Study Notes: A Nanobody Against a Bacterial Acylphosphatase

The target is an acylphosphatase from an unclassified member of the Lachnospiraceae, and its sequence is: MGKILKAFLGLNQKEETFVPKEGAIREHFIFTGRVQGVGFRYRAGNLAAHYGVTGWVRNNADGSVEAEMQGREEELDKIVQALQQDSYIRIDWLERDRMEPEPGERKFSVRY
The binder is a nanobody, numbered sequentially along the chain shown, and it starts as: QVQLVESGGGSVQAGGSLRLSCAASGSIENDISAGWYRQAPGKQRELVAAITVYGTIRYADFVKGRFTISRDNAKNTVYLQMNSLKPEDTAVYYCKAQEIPLGFVPSIYSYWGQGTQVTVSS

This is the structural model for those sequences.
Amino acid sequence: MGKILKAFLGLNQKEETFVPKEGAIREHFIFTGRVQGVGFRYRAGNLAAHYGVTGWVRNNADGSVEAEMQGREEELDKIVQALQQDSYIRIDWLERDRMEPEPGERKFSVRY
Amino acid sequence: QVQLVESGGGSVQAGGSLRLSCAASGSIENDISAGWYRQAPGKQRELVAAITVYGTIRYADFVKGRFTISRDNAKNTVYLQMNSLKPEDTAVYYCKAQEIPLGFVPSIYSYWGQGTQVTVSS
């Protein structure tokens, strides 16, 4: 029973299955719309795991969702597209800004 | 294609007011949210305010009630009323529109204006 299976089952919080990728960028996101109380953070975490994207996501007090995501730009774009396609999520305004990468980051965390 | 034309920039004394306008034209196929960004020399472009297609408004923290964003859908125009201007507000102000298509391959399409200079002198 390897580390990958434990991480998939939630039995191991260490996410060594994420390998840092060459050419990874880091972006800061603010999502505005119907984005809280609709499973956004759970969906984002699953998508991040699928694409090997690292970073974090949280609900802000103003009703927005904030994230930092690190991976190849096309992978970040696919996560955003998948969130837009969710039947309960409605993104009405997206802020997205390039920022300095975090070279040692190996996981995606949901923050509360 | 969507084209955005900003107007209303200029020079004012600290404490003064300006109203920026952003008129949208061209082929608009979907609902559009719009906003204002600014960029001072040597700094990154930052959000000032946004108004969504559903009327939700976001302001940057530095606005602190001094600016008001609004829209006139009949004129396809978004406004930024800027009051109590400070020298720190000196920047090029850019209008941004986001078109969020429904259906096929949902992507967020962004359109930028060319910018309008705002200069606030002491």
Everything below is computed, not measured: a structure prediction model supplies the poses, and its score for the interface, not a laboratory assay, decides whether a change counts as a gain or a loss.

Q: The first mutant alters the third binding loop, CDR3, of the starting design: proline 101 to threonine and tyrosine 109 to leucine. Neither residue has a steady contact with the target. What happens?

A: Predicted binding is improved, and both changes are carried forward. Thr101 only grazes the target's Gln84, and Leu109 touches nothing steadily. Nearby, the backbone of the binder's Ser107 gains a hydrogen bond to Gln84. The new side chains themselves do little at the interface, so the contacts don't really explain the gain.

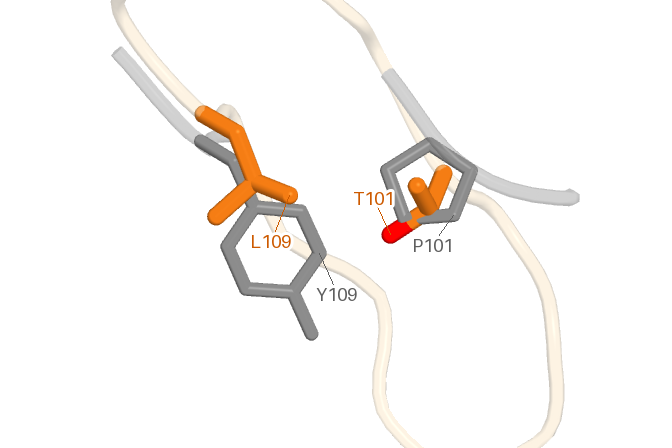
Proline 101 to threonine and tyrosine 109 to leucine, with the old side chains in gray and the new ones in orange; target residues would be blue, but none is close enough to be drawn. Throughout, dashed lines are the polar contacts of just the one model drawn; the text goes by what most predictions agree on, which may be fewer bonds.

Q: Next come threonine 52 to asparagine, in CDR2, and lysine 96 to histidine, in CDR3. Thr52 packs against the target's Asp92, and Lys96 against its Trp93. How does this mutant compare with the running best?

A: There is a large predicted loss, and the running best stays as it was. The model no longer places the binder with confidence, so there are no new contacts to compare. The loss can't be assigned to either change.

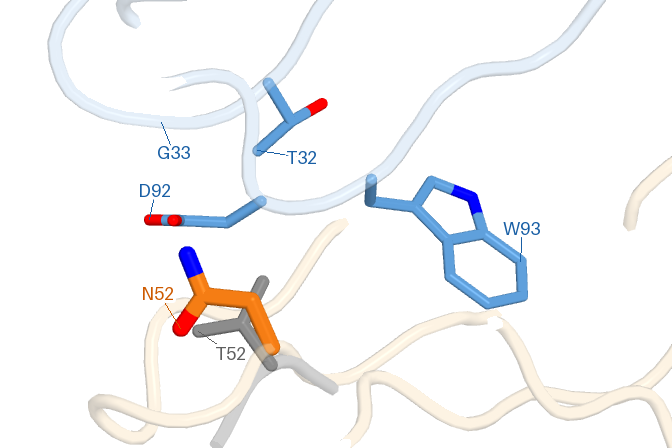
Threonine 52 to asparagine, with the mutant laid onto the earlier design's pose, near the target's Thr32, Gly33, Asp92 and Trp93.

Q: Two CDR3 residues shrink or turn polar: proline 106 to alanine and isoleucine 108 to histidine. Pro106 packs on the target's Gln81, Gln84 and Gln85, and Ile108 on Gln84 and Leu94. Does the interface tolerate this?

A: Predicted binding is reduced, so neither change is kept. Ala106 and His108 both lose steady contact. The binder's Phe104 and Val105 pick up contacts with Gln84, but Gln98 no longer packs on Leu94. A likely reason is that the pair gives up nonpolar surface that had covered the target.

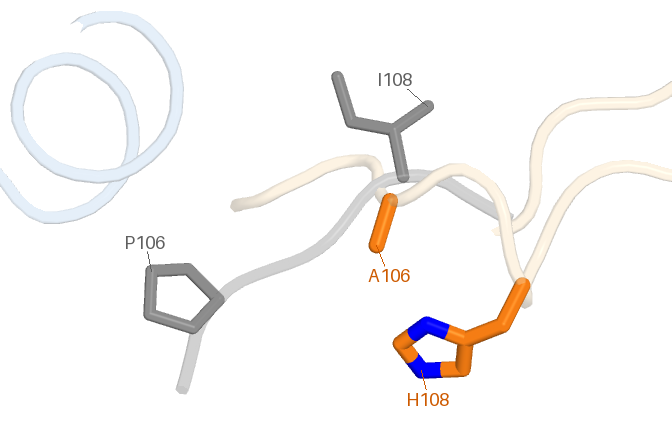
Proline 106 to alanine and isoleucine 108 to histidine, with the old binder laid onto the new pose; no target residue is close enough to be drawn.

Q: Now isoleucine 100 to tyrosine joins proline 106 to glutamate, both in CDR3. Ile100 packs on the target's Asp92, while Pro106 covers the three glutamines, Gln81, Gln84 and Gln85. What is the result?

A: Predicted binding is sharply reduced, and the running best is unchanged. Neither Tyr100 nor Glu106 keeps a steady contact, and Ser107 loses its backbone hydrogen bond to Gln84. Ile108 gains packing on Ile91, which evidently doesn't compensate. Tyrosine is much larger than isoleucine and may not fit the same space, though the two changes aren't separated.

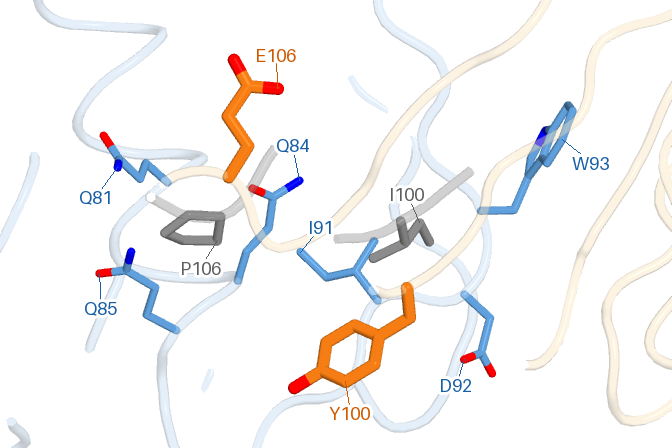
Isoleucine 100 to tyrosine and proline 106 to glutamate, near the target's Gln81, Gln84, Gln85, Ile91, Asp92 and Trp93.

Q: Leucine 102 to lysine and phenylalanine 104 to alanine change two CDR3 residues that graze Gln84 and Gln85, respectively. Better or worse?

A: Better: this is a predicted gain, and the mutant becomes the running best. The Lys102 side chain hydrogen-bonds to the target's backbone at Gln84, Asp86 and Ile89, and the backbone of Ala104 bonds to Gln85. Ile100 also gains packing on Gln84 and Ile91, while Pro106 gives up packing on Gln84 and Gln85. Lysine probably helps because, unlike leucine, it can form hydrogen bonds through its side chain.

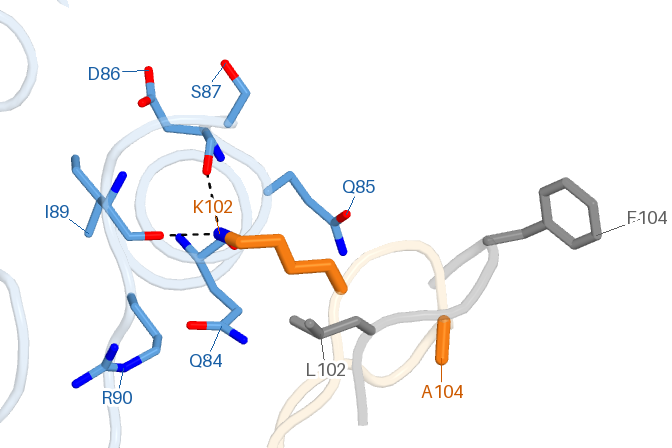
Leucine 102 to lysine and phenylalanine 104 to alanine, near the target's Gln84, Gln85, Asp86, Ser87, Ile89 and Arg90.

Q: Lysine 96 to phenylalanine puts an aromatic ring beside the target's Trp93, and serine 107 to leucine enlarges a residue that grazes the glutamines. Does the extra nonpolar surface help?

A: No, predicted binding is reduced, and both changes are dropped. Phe96 still packs on Trp93, but the binder's Tyr37 loses its packing there. Leu107 makes no steady contact, although Pro106 regains packing on Gln84 and Gln85. Phenylalanine lacks lysine's positive charge, which may matter close to acidic Asp92.

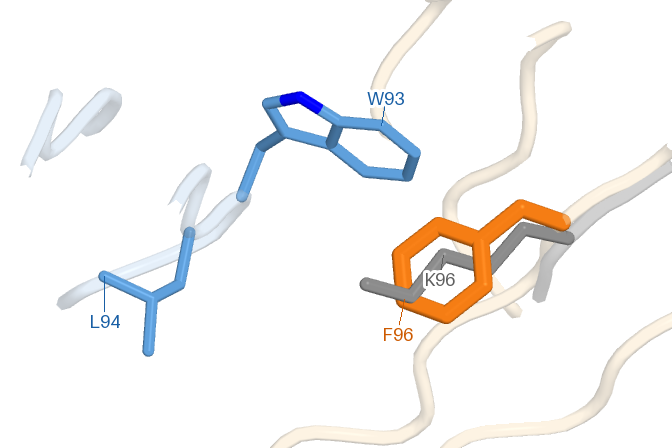
Lysine 96 to phenylalanine, near the target's Trp93 and Leu94.

Q: In CDR2, Arg58 packs on the target's Ile30 and forms salt bridges with Asp62 and Glu95. What follows from arginine 58 to serine, made together with threonine 101 to serine in CDR3?

A: A large predicted loss follows, and the running best remains. Ser58 has no steady contact, so both salt bridges vanish. Ser101 keeps the backbone hydrogen bond to Gln84 that Thr101 made. The likelier cause is therefore the lost positive charge at 58, though the pair is never split.

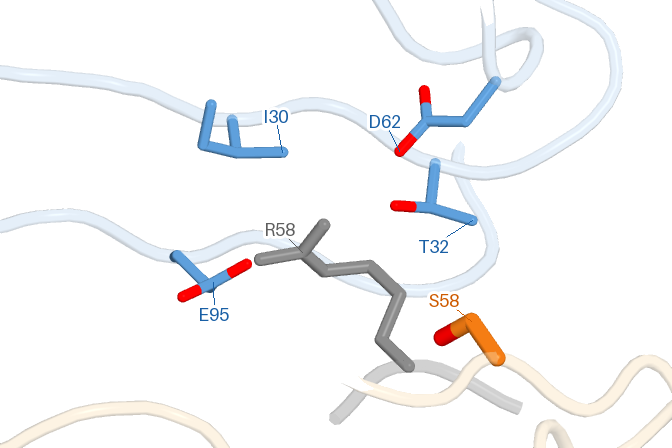
Arginine 58 to serine, near the target's Ile30, Thr32, Asp62 and Glu95.

Q: Glycine 35 to leucine adds bulk in CDR1 beside Trp93, and isoleucine 100 to phenylalanine adds it in CDR3, where Ile100 packs on Gln84, Ile91 and Asp92. Is bigger better?

A: Predicted binding is sharply reduced, so the running best stands. Leu35 does pack on Trp93, and Phe100 packs on Ile91, Asp92 and Trp93. But Tyr37 loses Trp93, and Lys102 loses its hydrogen bonds to the backbone of Gln84 and Ile89. The added bulk may push neighboring residues out of place.

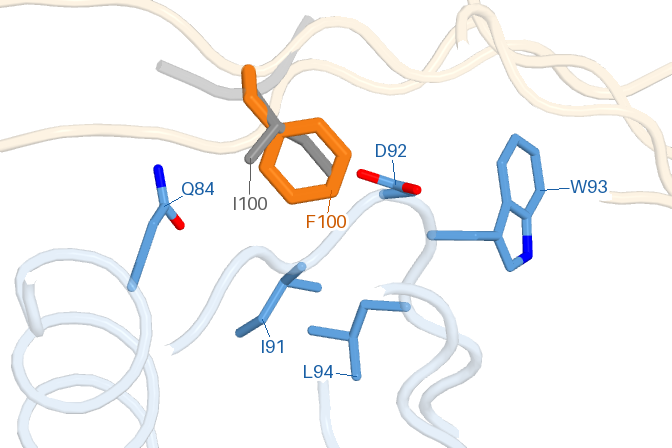
Isoleucine 100 to phenylalanine, near the target's Gln84, Ile91, Asp92, Trp93 and Leu94.

Q: This mutant swaps polarity at two CDR3 positions: glutamine 98 to leucine and isoleucine 100 to glutamine. Gln98 packs on Trp93 and Leu94, and its side chain hydrogen-bonds to the backbone of Leu94. What does the swap do?

A: It brings a large predicted loss and isn't kept. Leu98 still packs on Trp93 but can't replace the side-chain hydrogen bond. Gln100 gains hydrogen bonds to Asp92 and the backbone of Ile91, yet Thr101 and Lys102 lose some of theirs. New polar contacts at 100 don't appear to make up for the rest.

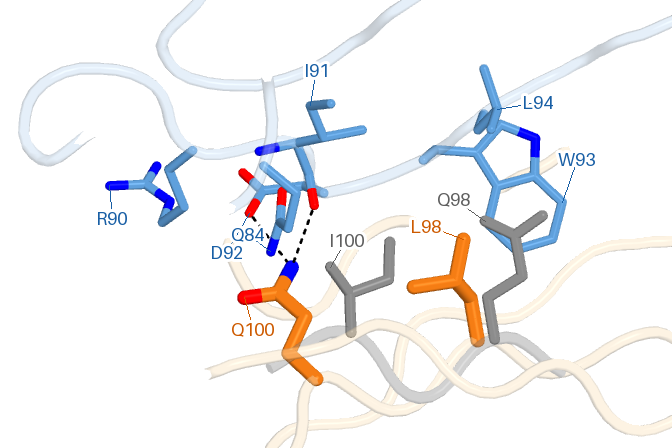
Glutamine 98 to leucine and isoleucine 100 to glutamine, near the target's Gln84, Arg90, Ile91, Asp92, Trp93 and Leu94.

Q: In CDR2, Ala50 packs on Trp93, and Tyr54 packs on the target's Arg90 and Asp92. What do alanine 50 to lysine and tyrosine 54 to histidine do?

A: Predicted binding is sharply reduced, despite new contacts. Lys50 forms a salt bridge with Glu95 and a hydrogen bond to Thr32, and His54 hydrogen-bonds to Arg90 and Asp92. Meanwhile Arg58 loses its own salt bridge with Glu95. Two positive side chains may be competing for one acid. The running best stays.

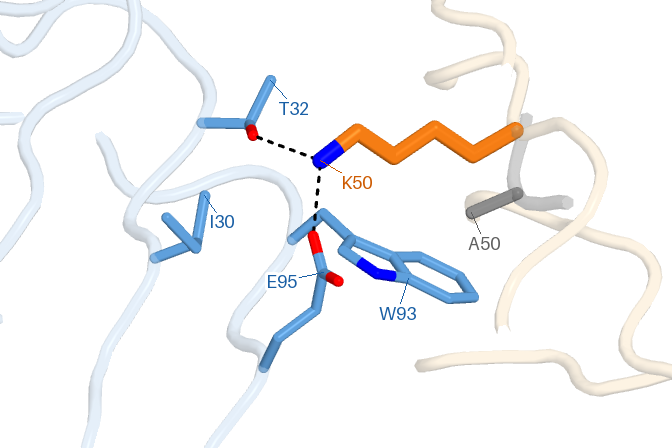
Alanine 50 to lysine, near the target's Ile30, Thr32, Trp93 and Glu95.

Q: Tyrosine 54 to phenylalanine, in CDR2, removes only a hydroxyl group, while isoleucine 100 to proline reshapes a CDR3 side chain that packs on Gln84, Ile91 and Asp92. How does the mutant fare?

A: Predicted binding is reduced, and neither change is carried forward. Phe54 keeps the packing on Arg90 and Asp92, whereas Pro100 merely brushes Gln84 and Ile91. Proline's smaller side chain probably covers less of the target, so position 100 is the likelier source of the loss.

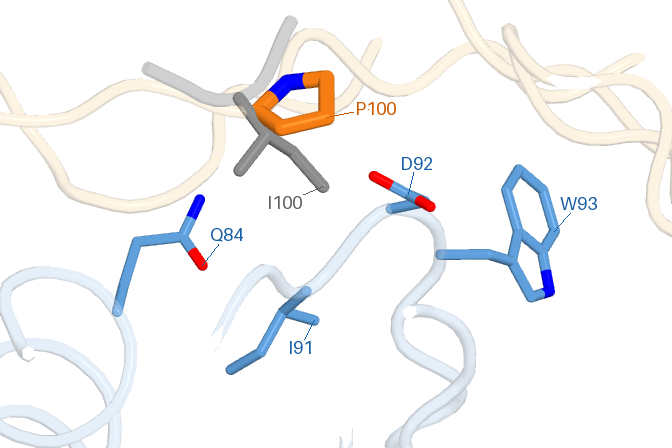
Isoleucine 100 to proline, near the target's Gln84, Ile91, Asp92 and Trp93.

Q: Here tyrosine 54 to isoleucine trims CDR2, and isoleucine 108 to phenylalanine enlarges a CDR3 residue that grazes the target's Val80 and Leu94. What is the verdict?

A: Predicted binding is improved, and this mutant is the new running best. Ile54 only skims Arg90 and Asp92, but Phe108 packs firmly on Val80, Gln84 and Leu94. Lys102 also gains packing on Gln84 and Arg90. The larger aromatic side chain at 108 plausibly drives the gain, though the changes come as a pair.

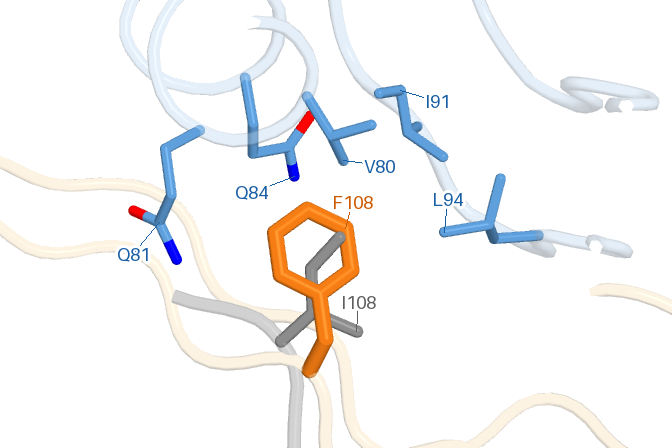
Isoleucine 108 to phenylalanine, near the target's Val80, Gln81, Gln84, Ile91 and Leu94.

Q: Two CDR3 contacts are altered together: glutamine 98 to glutamate, beside Trp93 and Leu94, and phenylalanine 108 to valine. Does the interface hold?

A: There is a large predicted loss, and the running best is retained. The model has no trustworthy placement for this mutant, so its contacts can't be read. Glutamate's negative charge could be unwelcome near acidic Asp92, but valine's smaller size could matter too.

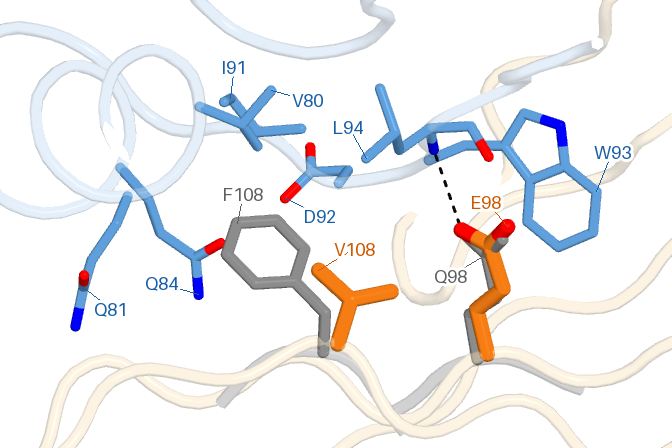
Glutamine 98 to glutamate and phenylalanine 108 to valine, near the target's Val80, Gln81, Gln84, Ile91, Asp92, Trp93 and Leu94.

Q: What if phenylalanine 108 goes to isoleucine, alongside serine 107 to threonine, a CDR3 neighbor without steady contact?

A: Predicted binding is sharply reduced, so Phe108 and Ser107 stay. Ile108 still packs on Gln84 and Leu94 but no longer on Val80, and Thr107 just grazes Gln84. Ile100 loses packing on Ile91 and Trp93, and Thr101 loses its backbone hydrogen bond. Isoleucine's smaller reach may contribute.

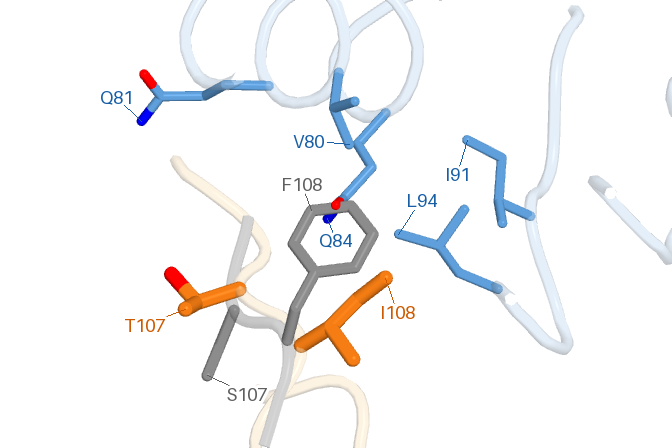
Phenylalanine 108 to isoleucine and serine 107 to threonine, near the target's Val80, Gln81, Gln84, Ile91 and Leu94.

Q: Alanine 50 to glutamate places a negative charge in CDR2 beside Trp93, and threonine 101 to phenylalanine adds a ring in CDR3. What is predicted?

A: A large loss is predicted, and the running best doesn't change. No reliable pose emerges, so the contacts offer no explanation. Repulsion between Glu50 and the target's Glu95 is one possibility.

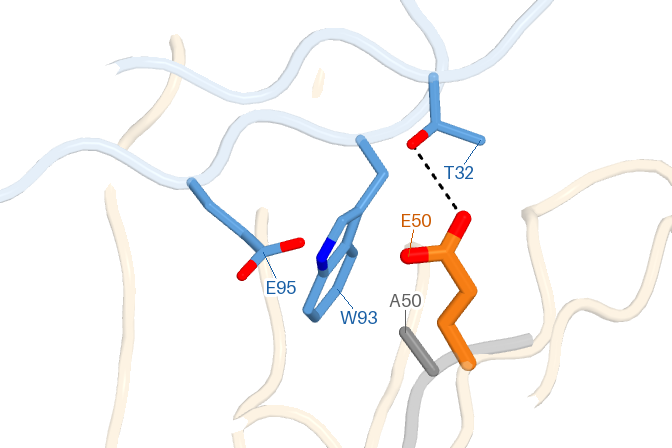
Alanine 50 to glutamate, near the target's Thr32, Trp93 and Glu95.

Q: Finally, isoleucine 100 to phenylalanine is paired with phenylalanine 108 to valine, which moves the aromatic ring from one CDR3 position to another. Is that an even trade?

A: It isn't: predicted binding is reduced, and the running best stands. Phe100 packs on Ile91, Asp92, Trp93 and Leu94, more than Ile100 did, but Val108 only brushes Gln84 and Leu94. Thr101 loses its backbone bond, and Lys102 loses packing on Gln84 and its bond to the backbone of Ile89. The smaller side chain at 108 probably costs coverage.

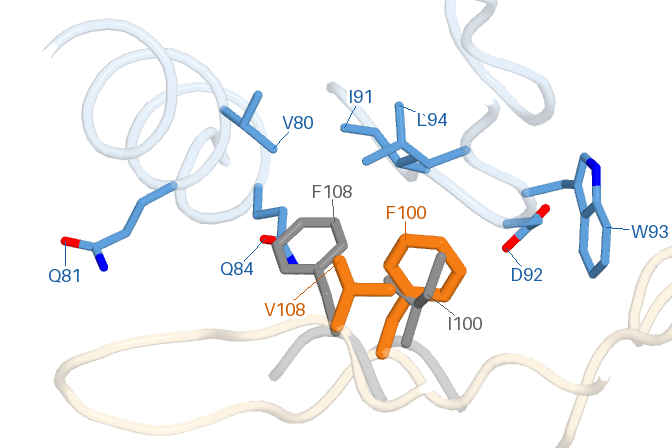
Isoleucine 100 to phenylalanine and phenylalanine 108 to valine, near the target's Val80, Gln81, Gln84, Ile91, Asp92, Trp93 and Leu94.

The overall best is the mutant that brought in Ile54 and Phe108, on top of Thr101, Leu109, Lys102 and Ala104. Its predicted binding is far better than the starting design's, and its sequence is: QVQLVESGGGSVQAGGSLRLSCAASGSIENDISAGWYRQAPGKQRELVAAITVIGTIRYADFVKGRFTISRDNAKNTVYLQMNSLKPEDTAVYYCKAQEITKGAVPSFLSYWGQGTQVTVSS

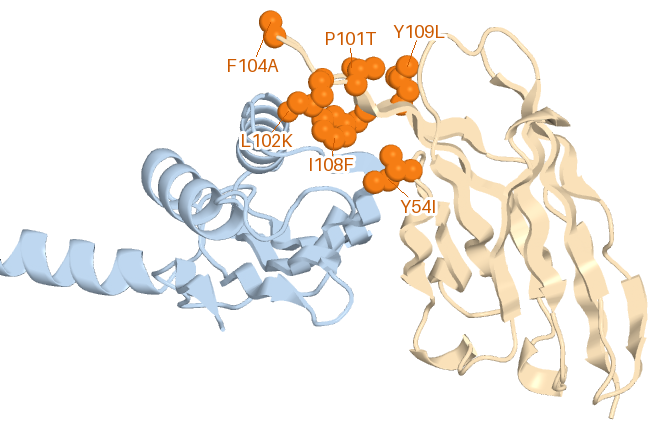
The whole final complex, with the target in pale blue, the binder in pale orange, and the side chains that differ from the start as orange spheres.

What does this target want from a binder? The predictions favor a snug surface around Trp93, with a small side chain at 50, lysine at 96 and glutamine at 98, whose side chain also bonds to the backbone of Leu94. They favor arginine at 58, facing Asp62 and Glu95. In CDR3, they favor isoleucine at 100, since tyrosine, phenylalanine, glutamine and proline all appear only in losing mutants. Lysine at 102 suits the exposed backbone around Gln84, Asp86 and Ile89, proline at 106 suits the glutamines, and phenylalanine at 108 suits Val80, Gln84 and Leu94. Position 54 seems more forgiving, as isoleucine there accompanies a gain despite weaker contact. The things to avoid are charge or bulk at 50, loss of the positive charge at 58, and smaller side chains at 108. Because the changes come in pairs, each of these lessons is a well-supported guess, not an isolated effect.